A tyrosine, its broad ring suited to packing against nonpolar side chains, sits in a helix on the target, the C-type lectin domain family 3 member A homolog from Branchiostoma. The binder is an 86-residue minibinder. All structures and binding changes here are computed by a model, not measured.

Target: MKLRETCYKIFYNMKTFYQAGAACRGSAQGGTLAMPRDSETNDFLRAKLNGVYRYFWFGLTYLHREGRSIWIDGTPLSPDKFNAYDLGKPDNQGDCVAYCTSTKIPMWGNGPCLWRAPYICQIIPGQG

Starting binder: GLELIEFGPVYALRDPDGILFVFVEGYSFMLPKSEQEEILKFVKKDPSKVKEYLEKQGYVGVKLSEEQKKTLEEILKELREEQKKQ

The two are predicted to dock like this:
């Protein structure tokens, strides 16, 4: 799957957030968990999710100490930037963020990083 | 790869993208990239006091369920076997 200069792939072999990140890096040079930073990318990805699966990991974390979300590349998700958190999220349920397909339109929810779920990788050609 | 760091009762999993997860006394802590090196120095120096230290720094740990502890042990076993191949 490709949007602009970024390739995305959904993997359905259930992994924890930690293992999913490692698998994305191992699948191709420059691979990471997907980081949908705008509404176009978010809509592109969530339209591809198979609703048989409840959660899909992507590359966002929630730092409870500061009440802030942080992308896996270390950049903060600023309060004035795009996010697609469901109502009441992020909360105290965990440090790792996934698409939740329990609603008609998948939204972001945080949960325990040791849960096993499908995951979304991205690759930007020439990065590395 | 996911890097496993062990000091006594403390385990840390480091994502090359700069996210560090520390597991101690049945809790998991997520640490931002900017604070990882200082915290890892403390883990090496005084592993028995790591949870107390993290809490004093303001980190909020997530208590692991029994199922999550079993999942963590599986990951640790897999990573240790990978390191033996090196």
């Amino acid at each position: 799957m490709k949007l602009r200069e970024t390739c995305y792939k959904i993997f359905y072999n259930m992994k924890t957030f930690y293992q999913a990140g490692a698998a994305c890096r191992g699948s191709a040079q420059g691979g990471t968990l997907a980081m949908p930073r705008d509404s176009e990318t978010n809509d592109f990805l969530r339209a591809k999710l198979n609703g048989v699966y409840r959660y899909f990991w992507f590359g966002l974390t929630y730092l409870h100490r500061e009440g802030r979300s942080i992308w896996i590349d270390g950049t903060p998700l600023s309060p004035d930037k795009f996010n697609a958190y469901d109502l009441g999220k992020p909360d105290n349920q965990g440090d790792c963020v996934a698409y939740c397909t329990s609603t008609k339109i998948p939204m972001w929810g945080n949960g325990p990083c040791l849960w096993r779920a499908p995951y979304i990788c991205q690759i930007i050609p020439g990065q590395g | 790869g996911l890097e496993l760091i062990e000091f006594g009762p403390v385990y840390a999993l480091r994502d090359p993208d700069g996210i560090l997860f520390v597991f101690v006394e049945g809790y998991s802590f997520m640490l931002p990239k900017s604070e990882q090196e200082e915290i890892l120095k403390f883990v090496k120096k005084d592993p028995s006091k790591v949870k107390e230290y993290l809490e004093k720094q303001g980190y909020v740990g997530v208590k692991l369920s029994e199922e999550q502890k079993k999942t963590l042990e599986e990951i640790l076993k897999e990573l240790r076997e990978e390191q033996k191949k090196q």

Each step makes substitutions in the template, the best binder so far.

## Step 1

P16S/M30I/E35D/L72Y alters the starting binder, which has no reliable pose from which to read contacts. The set renders it less potent in predicted binding. The variant has no reliable pose either, so the cause is unclear and the template stays.

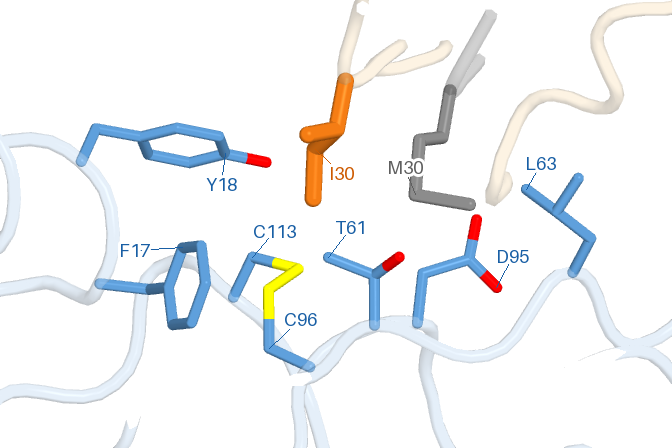
M30I near target Tyr18, Leu63 and Asp95, with the old side chain gray, the new one orange and target residues blue. Only one of the repeated predictions is pictured each time, with dashes for its possible hydrogen bonds; the text follows the consensus of the predictions, so the two can differ.

## Step 2

P16E/D17G/M30L/I75V starts from the same unplaced binder. Per the model, it probably enhances recognition, and it becomes the template. A pose emerges: binder Leu30 rests on target Leu63 and Asp95, and Val75 on target Gln19. Binder Glu16 grazes target Arg25, and Gly17 skims the target's Ile72–Gly74 loop. No substitution can be credited alone.

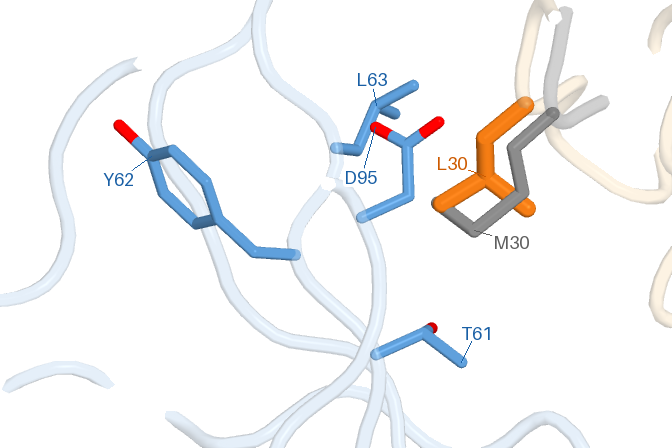
M30L beside target Leu63 and Asp95.

## Step 3

V62H replaces a loop valine lying against target Gly94. The predicted effect on binding is favorable, and the substitution is kept. His62 retains that contact and adds a hydrogen bond to target Asp95, which valine's side chain cannot make and which likely explains the gain. Binder Phe21 also reaches target Phe17.

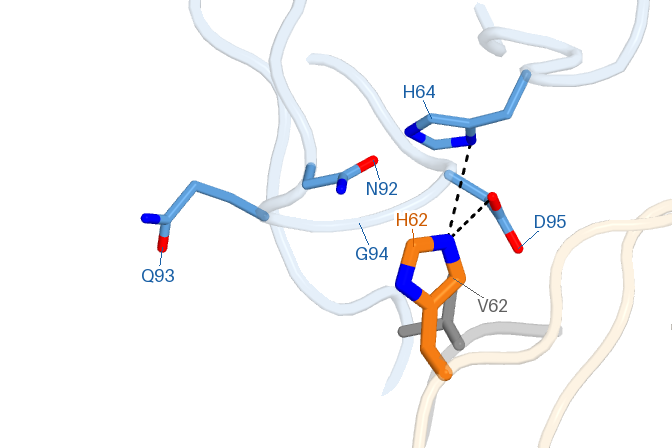
V62H near target His64, Gly94 and Asp95.

## Step 4

F23N/Y59W changes a strand phenylalanine on target Tyr18 and a loop tyrosine on target Leu63 and Arg65. Computed binding is about level with the template, which stays. Asn23 makes no lasting contact, and Trp59 keeps only Arg65. Binder Glu35 loses both a salt bridge to target Arg65 and an unfavorable approach to target Glu66. These contacts do not explain why the losses cost so little.

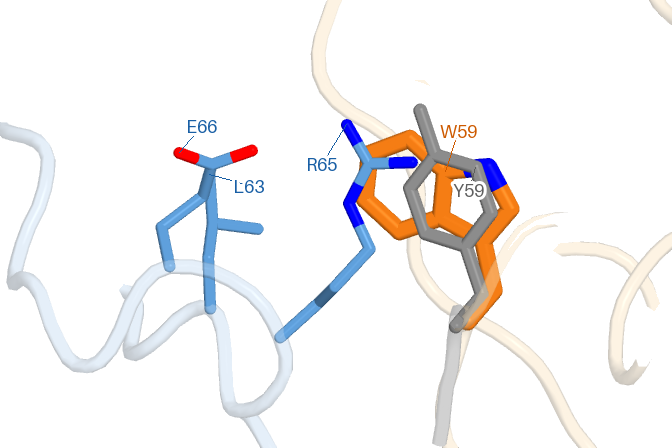
Y59W beside target Leu63, Arg65 and Glu66.

## Step 5

In D15N/F21E/S28N/F29M, the old Asp15 meets target Ile72, Phe21 lies on target Phe17, Tyr18 and Cys96, and Ser28 and Phe29 brush target Asp95. The variant's predicted binding is weaker than the template's. Asn28 hydrogen-bonds to Asp95, but Asn15 loosens from Ile72, and Glu21 keeps only Tyr18 while bringing its negative charge near Asp95. Trading a ring for an acid there is a plausible cause.

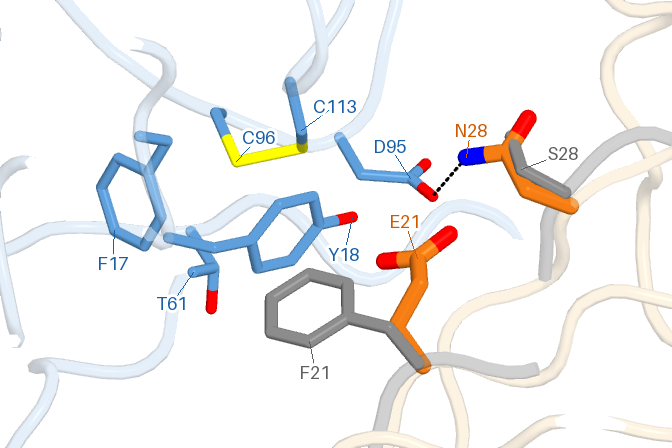
F21E/S28N near target Phe17, Tyr18, Asp95 and Cys96.

## Step 6

L2M/F23L/S28E/L72E replaces Leu2 and Phe23, both on target Tyr18, Ser28, at the edge of target Asp95, and Leu72, on target Leu114. It lowers predicted affinity and is dropped. Met2 holds its contact, but Leu23 and Glu72 hardly reach their partners. Glu28 hydrogen-bonds to Tyr18 yet sits near Asp95. Thinner nonpolar packing and charge repulsion may both contribute.

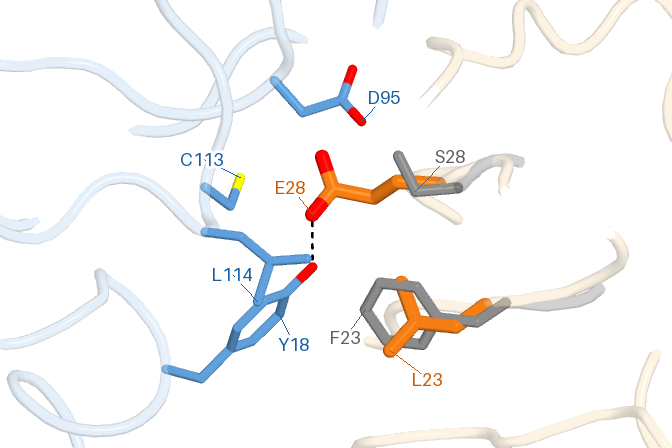
S28E/F23L near target Tyr18, Asp95 and Cys113.

## Step 7

D15M/F29V changes the aspartate against target Ile72 and the phenylalanine brushing target Asp95. The pair renders the binder more potent in the model and is carried forward. Met15 spans target Phe17, Tyr18 and Ile72, while Val29 stays peripheral and binder Phe21 shifts from target Phe17 to Cys113. A flexible, nonpolar side chain probably suits this hydrophobic patch better than a carboxylate.

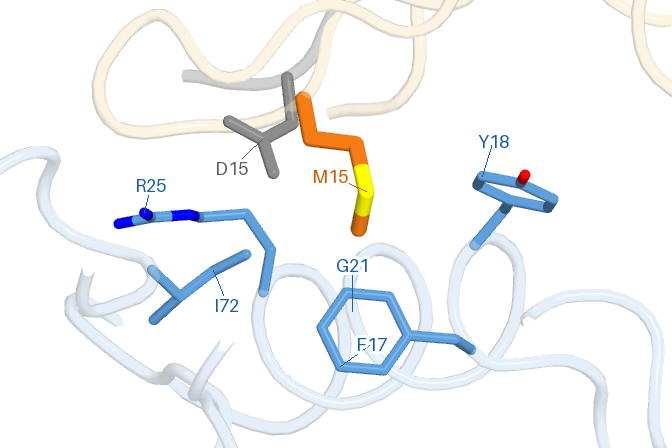
D15M beside target Phe17, Tyr18 and Ile72.

## Step 8

P32Y/G58Y/Q68S/T71L alters Pro32, on target Leu63, Gly58, just touching target Arg65, and Gln68 and Thr71, both on target Leu114. Per the model, it probably impairs recognition severely, so the template stays. Tyr32 adds target Ile70 and Gly74, Tyr58 makes a backbone hydrogen bond to Arg65, and Leu71 adds target Arg116. However, binder Met15 leaves target Tyr18, and His62 leaves target His64. Bulky loop residues may be displacing the binder from better contacts.

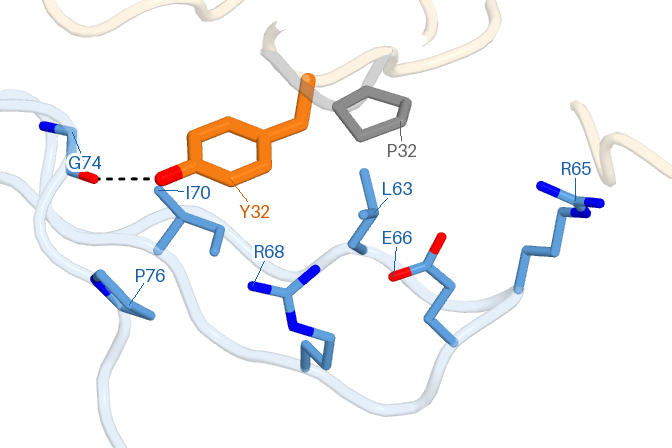
P32Y near target Leu63, Ile70 and Gly74.

## Step 9

L30Q/T71V replaces the leucine on target Leu63 and Asp95 and the threonine on target Leu114. The computed effect on binding is favorable, and both are kept. Gln30 stays on Leu63 and hydrogen-bonds to target Thr61, while Val71 lies against target Arg116. Glutamine may help by pairing an aliphatic stem with a polar tip, though it is not tried alone.

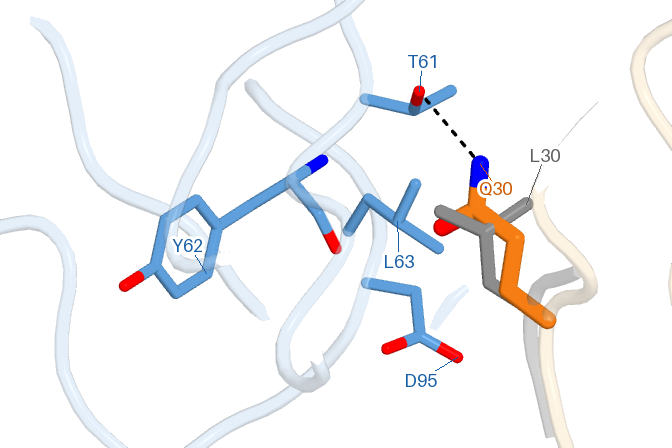
L30Q beside target Thr61, Leu63 and Asp95.

## Step 10

L2E/H62N changes the leucine on target Tyr18 and the histidine that touches target His64 and Gly94 and hydrogen-bonds to His64 and Asp95. Predicted binding falls far below the template's. Asn62 keeps only the Asp95 bond. Glu2 leaves Tyr18 for a salt bridge with target Arg25, which binder Glu16 loses, and binder Met15 comes off target Ile72. The likely problem is that packing is surrendered while a salt bridge merely changes hands.

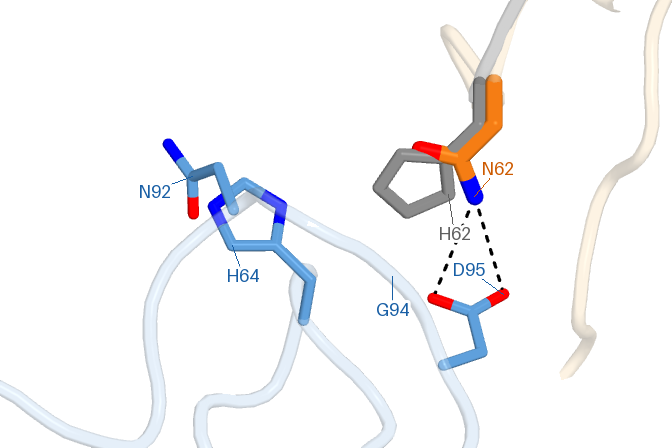
H62N near target His64, Gly94 and Asp95.

## Step 11

G1D/L31Q alters two loop residues that only graze the target, at Arg25 and Leu63 respectively. The variant's modelled binding is weaker than the template's, and it is set aside. The new residues make the same marginal contacts, leaving the decline unexplained.

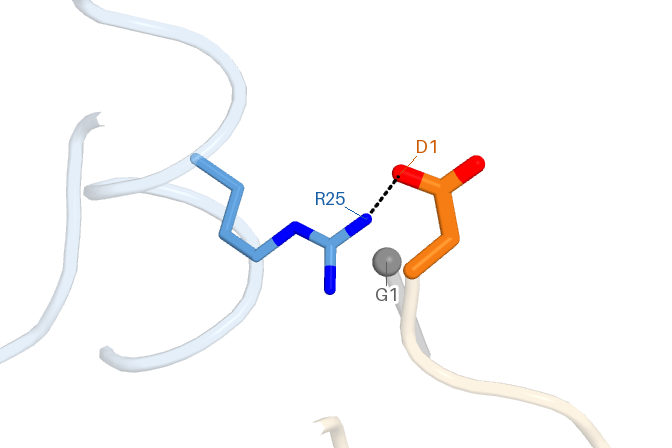
G1D near target Arg25.

## Step 12

In G17S/I19V/Q30M/F42V, the old Gly17 skims the target's Ile72–Gly74 loop, Ile19 rests on target Ile70 and Ile72, and Gln30 engages target Thr61 and Leu63. Phe42 has no lasting target contact. The set sharply lowers predicted affinity and is dropped. Val19 no longer reaches Ile72, and Met30 packs more widely but forfeits the Thr61 hydrogen bond. Either loss could matter, as could crowding by Ser17 or an effect of Val42 on the binder's fold.

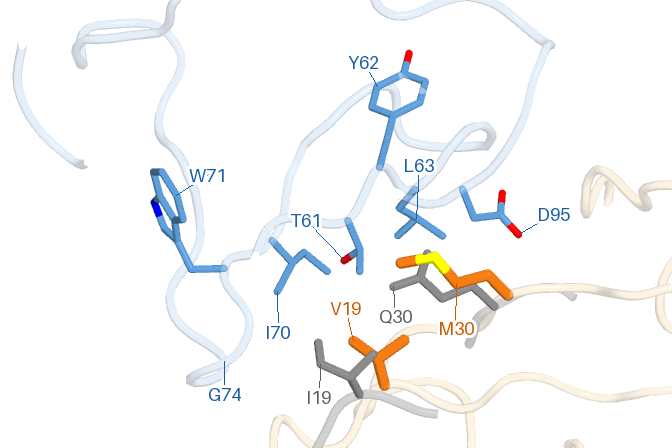
Q30M/I19V near target Thr61, Leu63 and Ile70.

## Step 13

F21L/Q68M replaces the ring lying on target Tyr18, Asp95 and Cys113 and the glutamine on target Leu114. It renders the binder far less potent in the prediction, and the template stays. No reliable pose remains. Together with step 5, this suggests that binder position 21 needs its ring, although neither step isolates it.

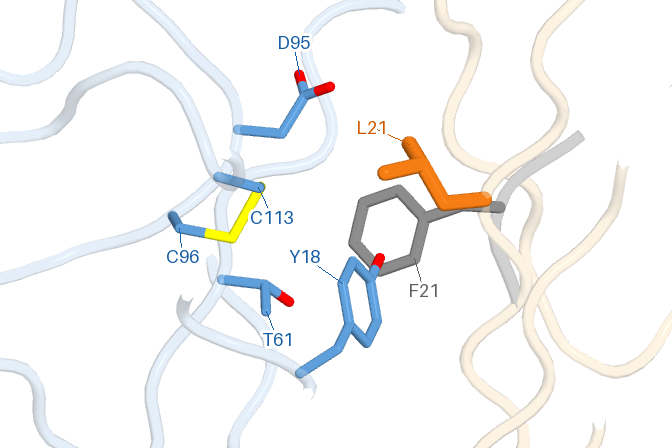
F21L beside target Tyr18, Asp95 and Cys113.

## Step 14

E16P/Q57K changes Glu16, which salt-bridges to target Arg25 and touches target Thr32 and Ile72, and Gln57, whose backbone hydrogen-bonds to target Arg65. Per the model, it probably impairs recognition, so it is not kept. Lys57 preserves the backbone bond, but Pro16 merely rests on Arg25, and binder Glu35 loses its salt bridge to Arg65. The missing charge pairs are a likely cause.

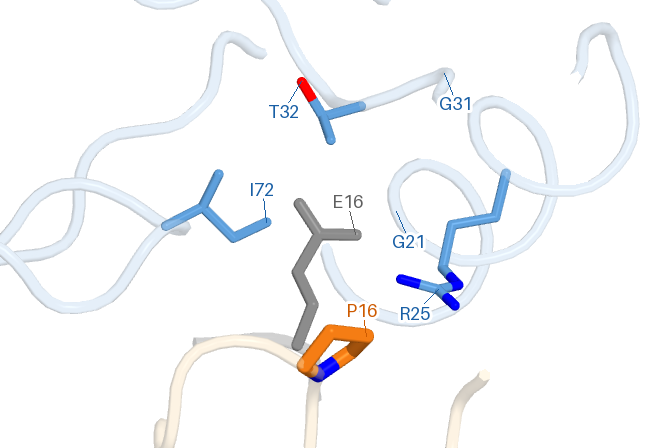
E16P near target Arg25, Thr32 and Ile72.

## Step 15

E35R/L72I replaces the glutamate paired with target Arg65 and the leucine on target Leu114. The predicted effect on binding is favorable, and the variant becomes the template. Ile72 stays on Leu114, while Arg35 puts a like charge near Arg65, ordinarily a penalty. Binder Tyr59 gains packing and a hydrogen bond with target Glu66, and binder Gln30 reaches target Asp95. These indirect gains may outweigh the repulsion.

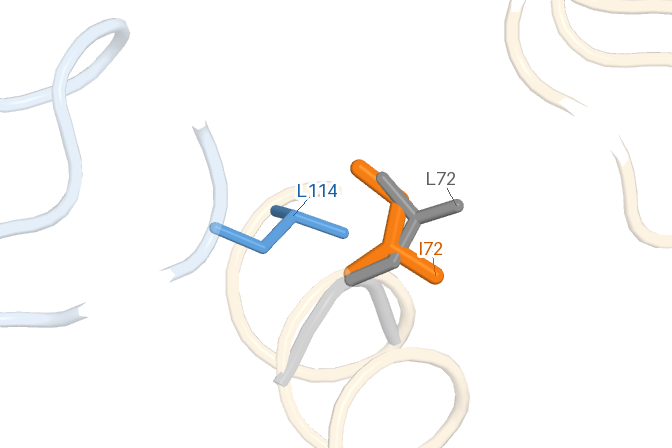
L72I beside target Leu114.

## Step 16

M15D/G17D restores the starting aspartates in place of Met15, on target Phe17, Tyr18 and Ile72, and Gly17, beside the target's Ile72–Gly74 loop. Computed binding drops far below the template's. The model no longer places the binder reliably. Asp15 probably strips away nonpolar packing, while Asp17 may crowd the loop and repel target Asp73.

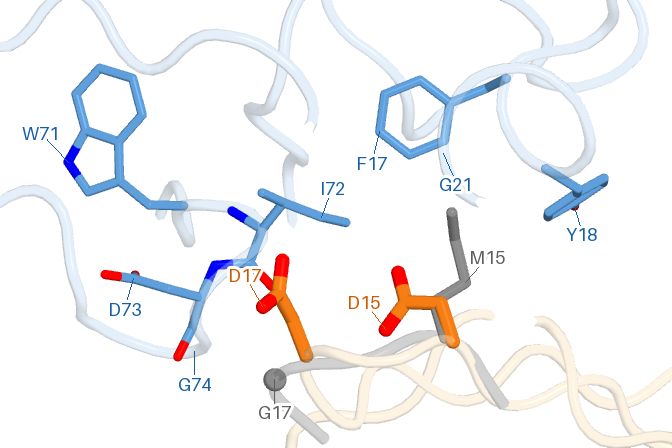
M15D/G17D laid onto the template's pose, near target Phe17, Tyr18, Ile72 and Asp73.

## What the target wants

The best design is the step 15 variant, with a confidently modelled interface and far stronger predicted binding than the start. It carries D15M/P16E/D17G/F29V/M30Q/E35R/V62H/T71V/L72I/I75V.

Final binder: GLELIEFGPVYALRMEGGILFVFVEGYSVQLPKSRQEEILKFVKKDPSKVKEYLEKQGYVGHKLSEEQKKVIEEVLKELREEQKKQ

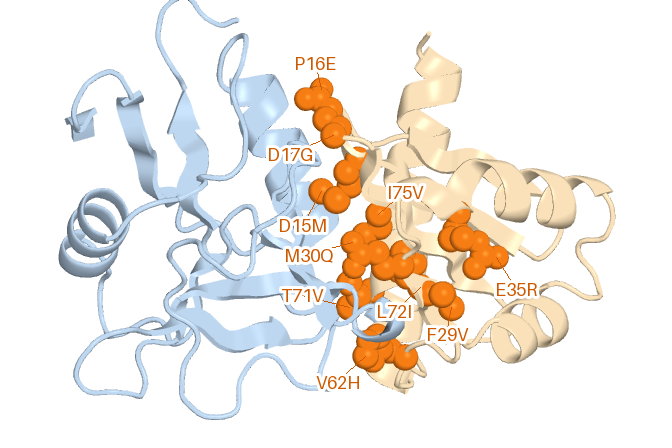
The final complex, with the target pale blue, the binder pale orange and side chains that differ from the start as orange spheres.

The predictions favor nonpolar cover for target Tyr18 and the nearby Phe17, Ile70 and Ile72, supplied by binder Leu2, Leu13, Met15, Ile19, Phe21 and Phe23. Of these, Met15 and Phe21 look especially important, while Phe23 is replaced without net cost in one variant. Aliphatic residues at binder positions 71 and 72 suit target Leu114.

Around this packing, the model favors specific polar partners: binder Glu16 for target Arg25, Gln30 for target Thr61, Tyr59 for target Glu66, and His62 for target Asp95. His62 has the cleanest evidence, as the only substitution made alone.

The patterns to avoid are inferred from combined substitutions: acids on the hydrophobic patch or near target Asp95, smaller side chains at binder positions 19 and 21, anything larger than glycine at binder 17, and bulky rings at binder 32 and 58.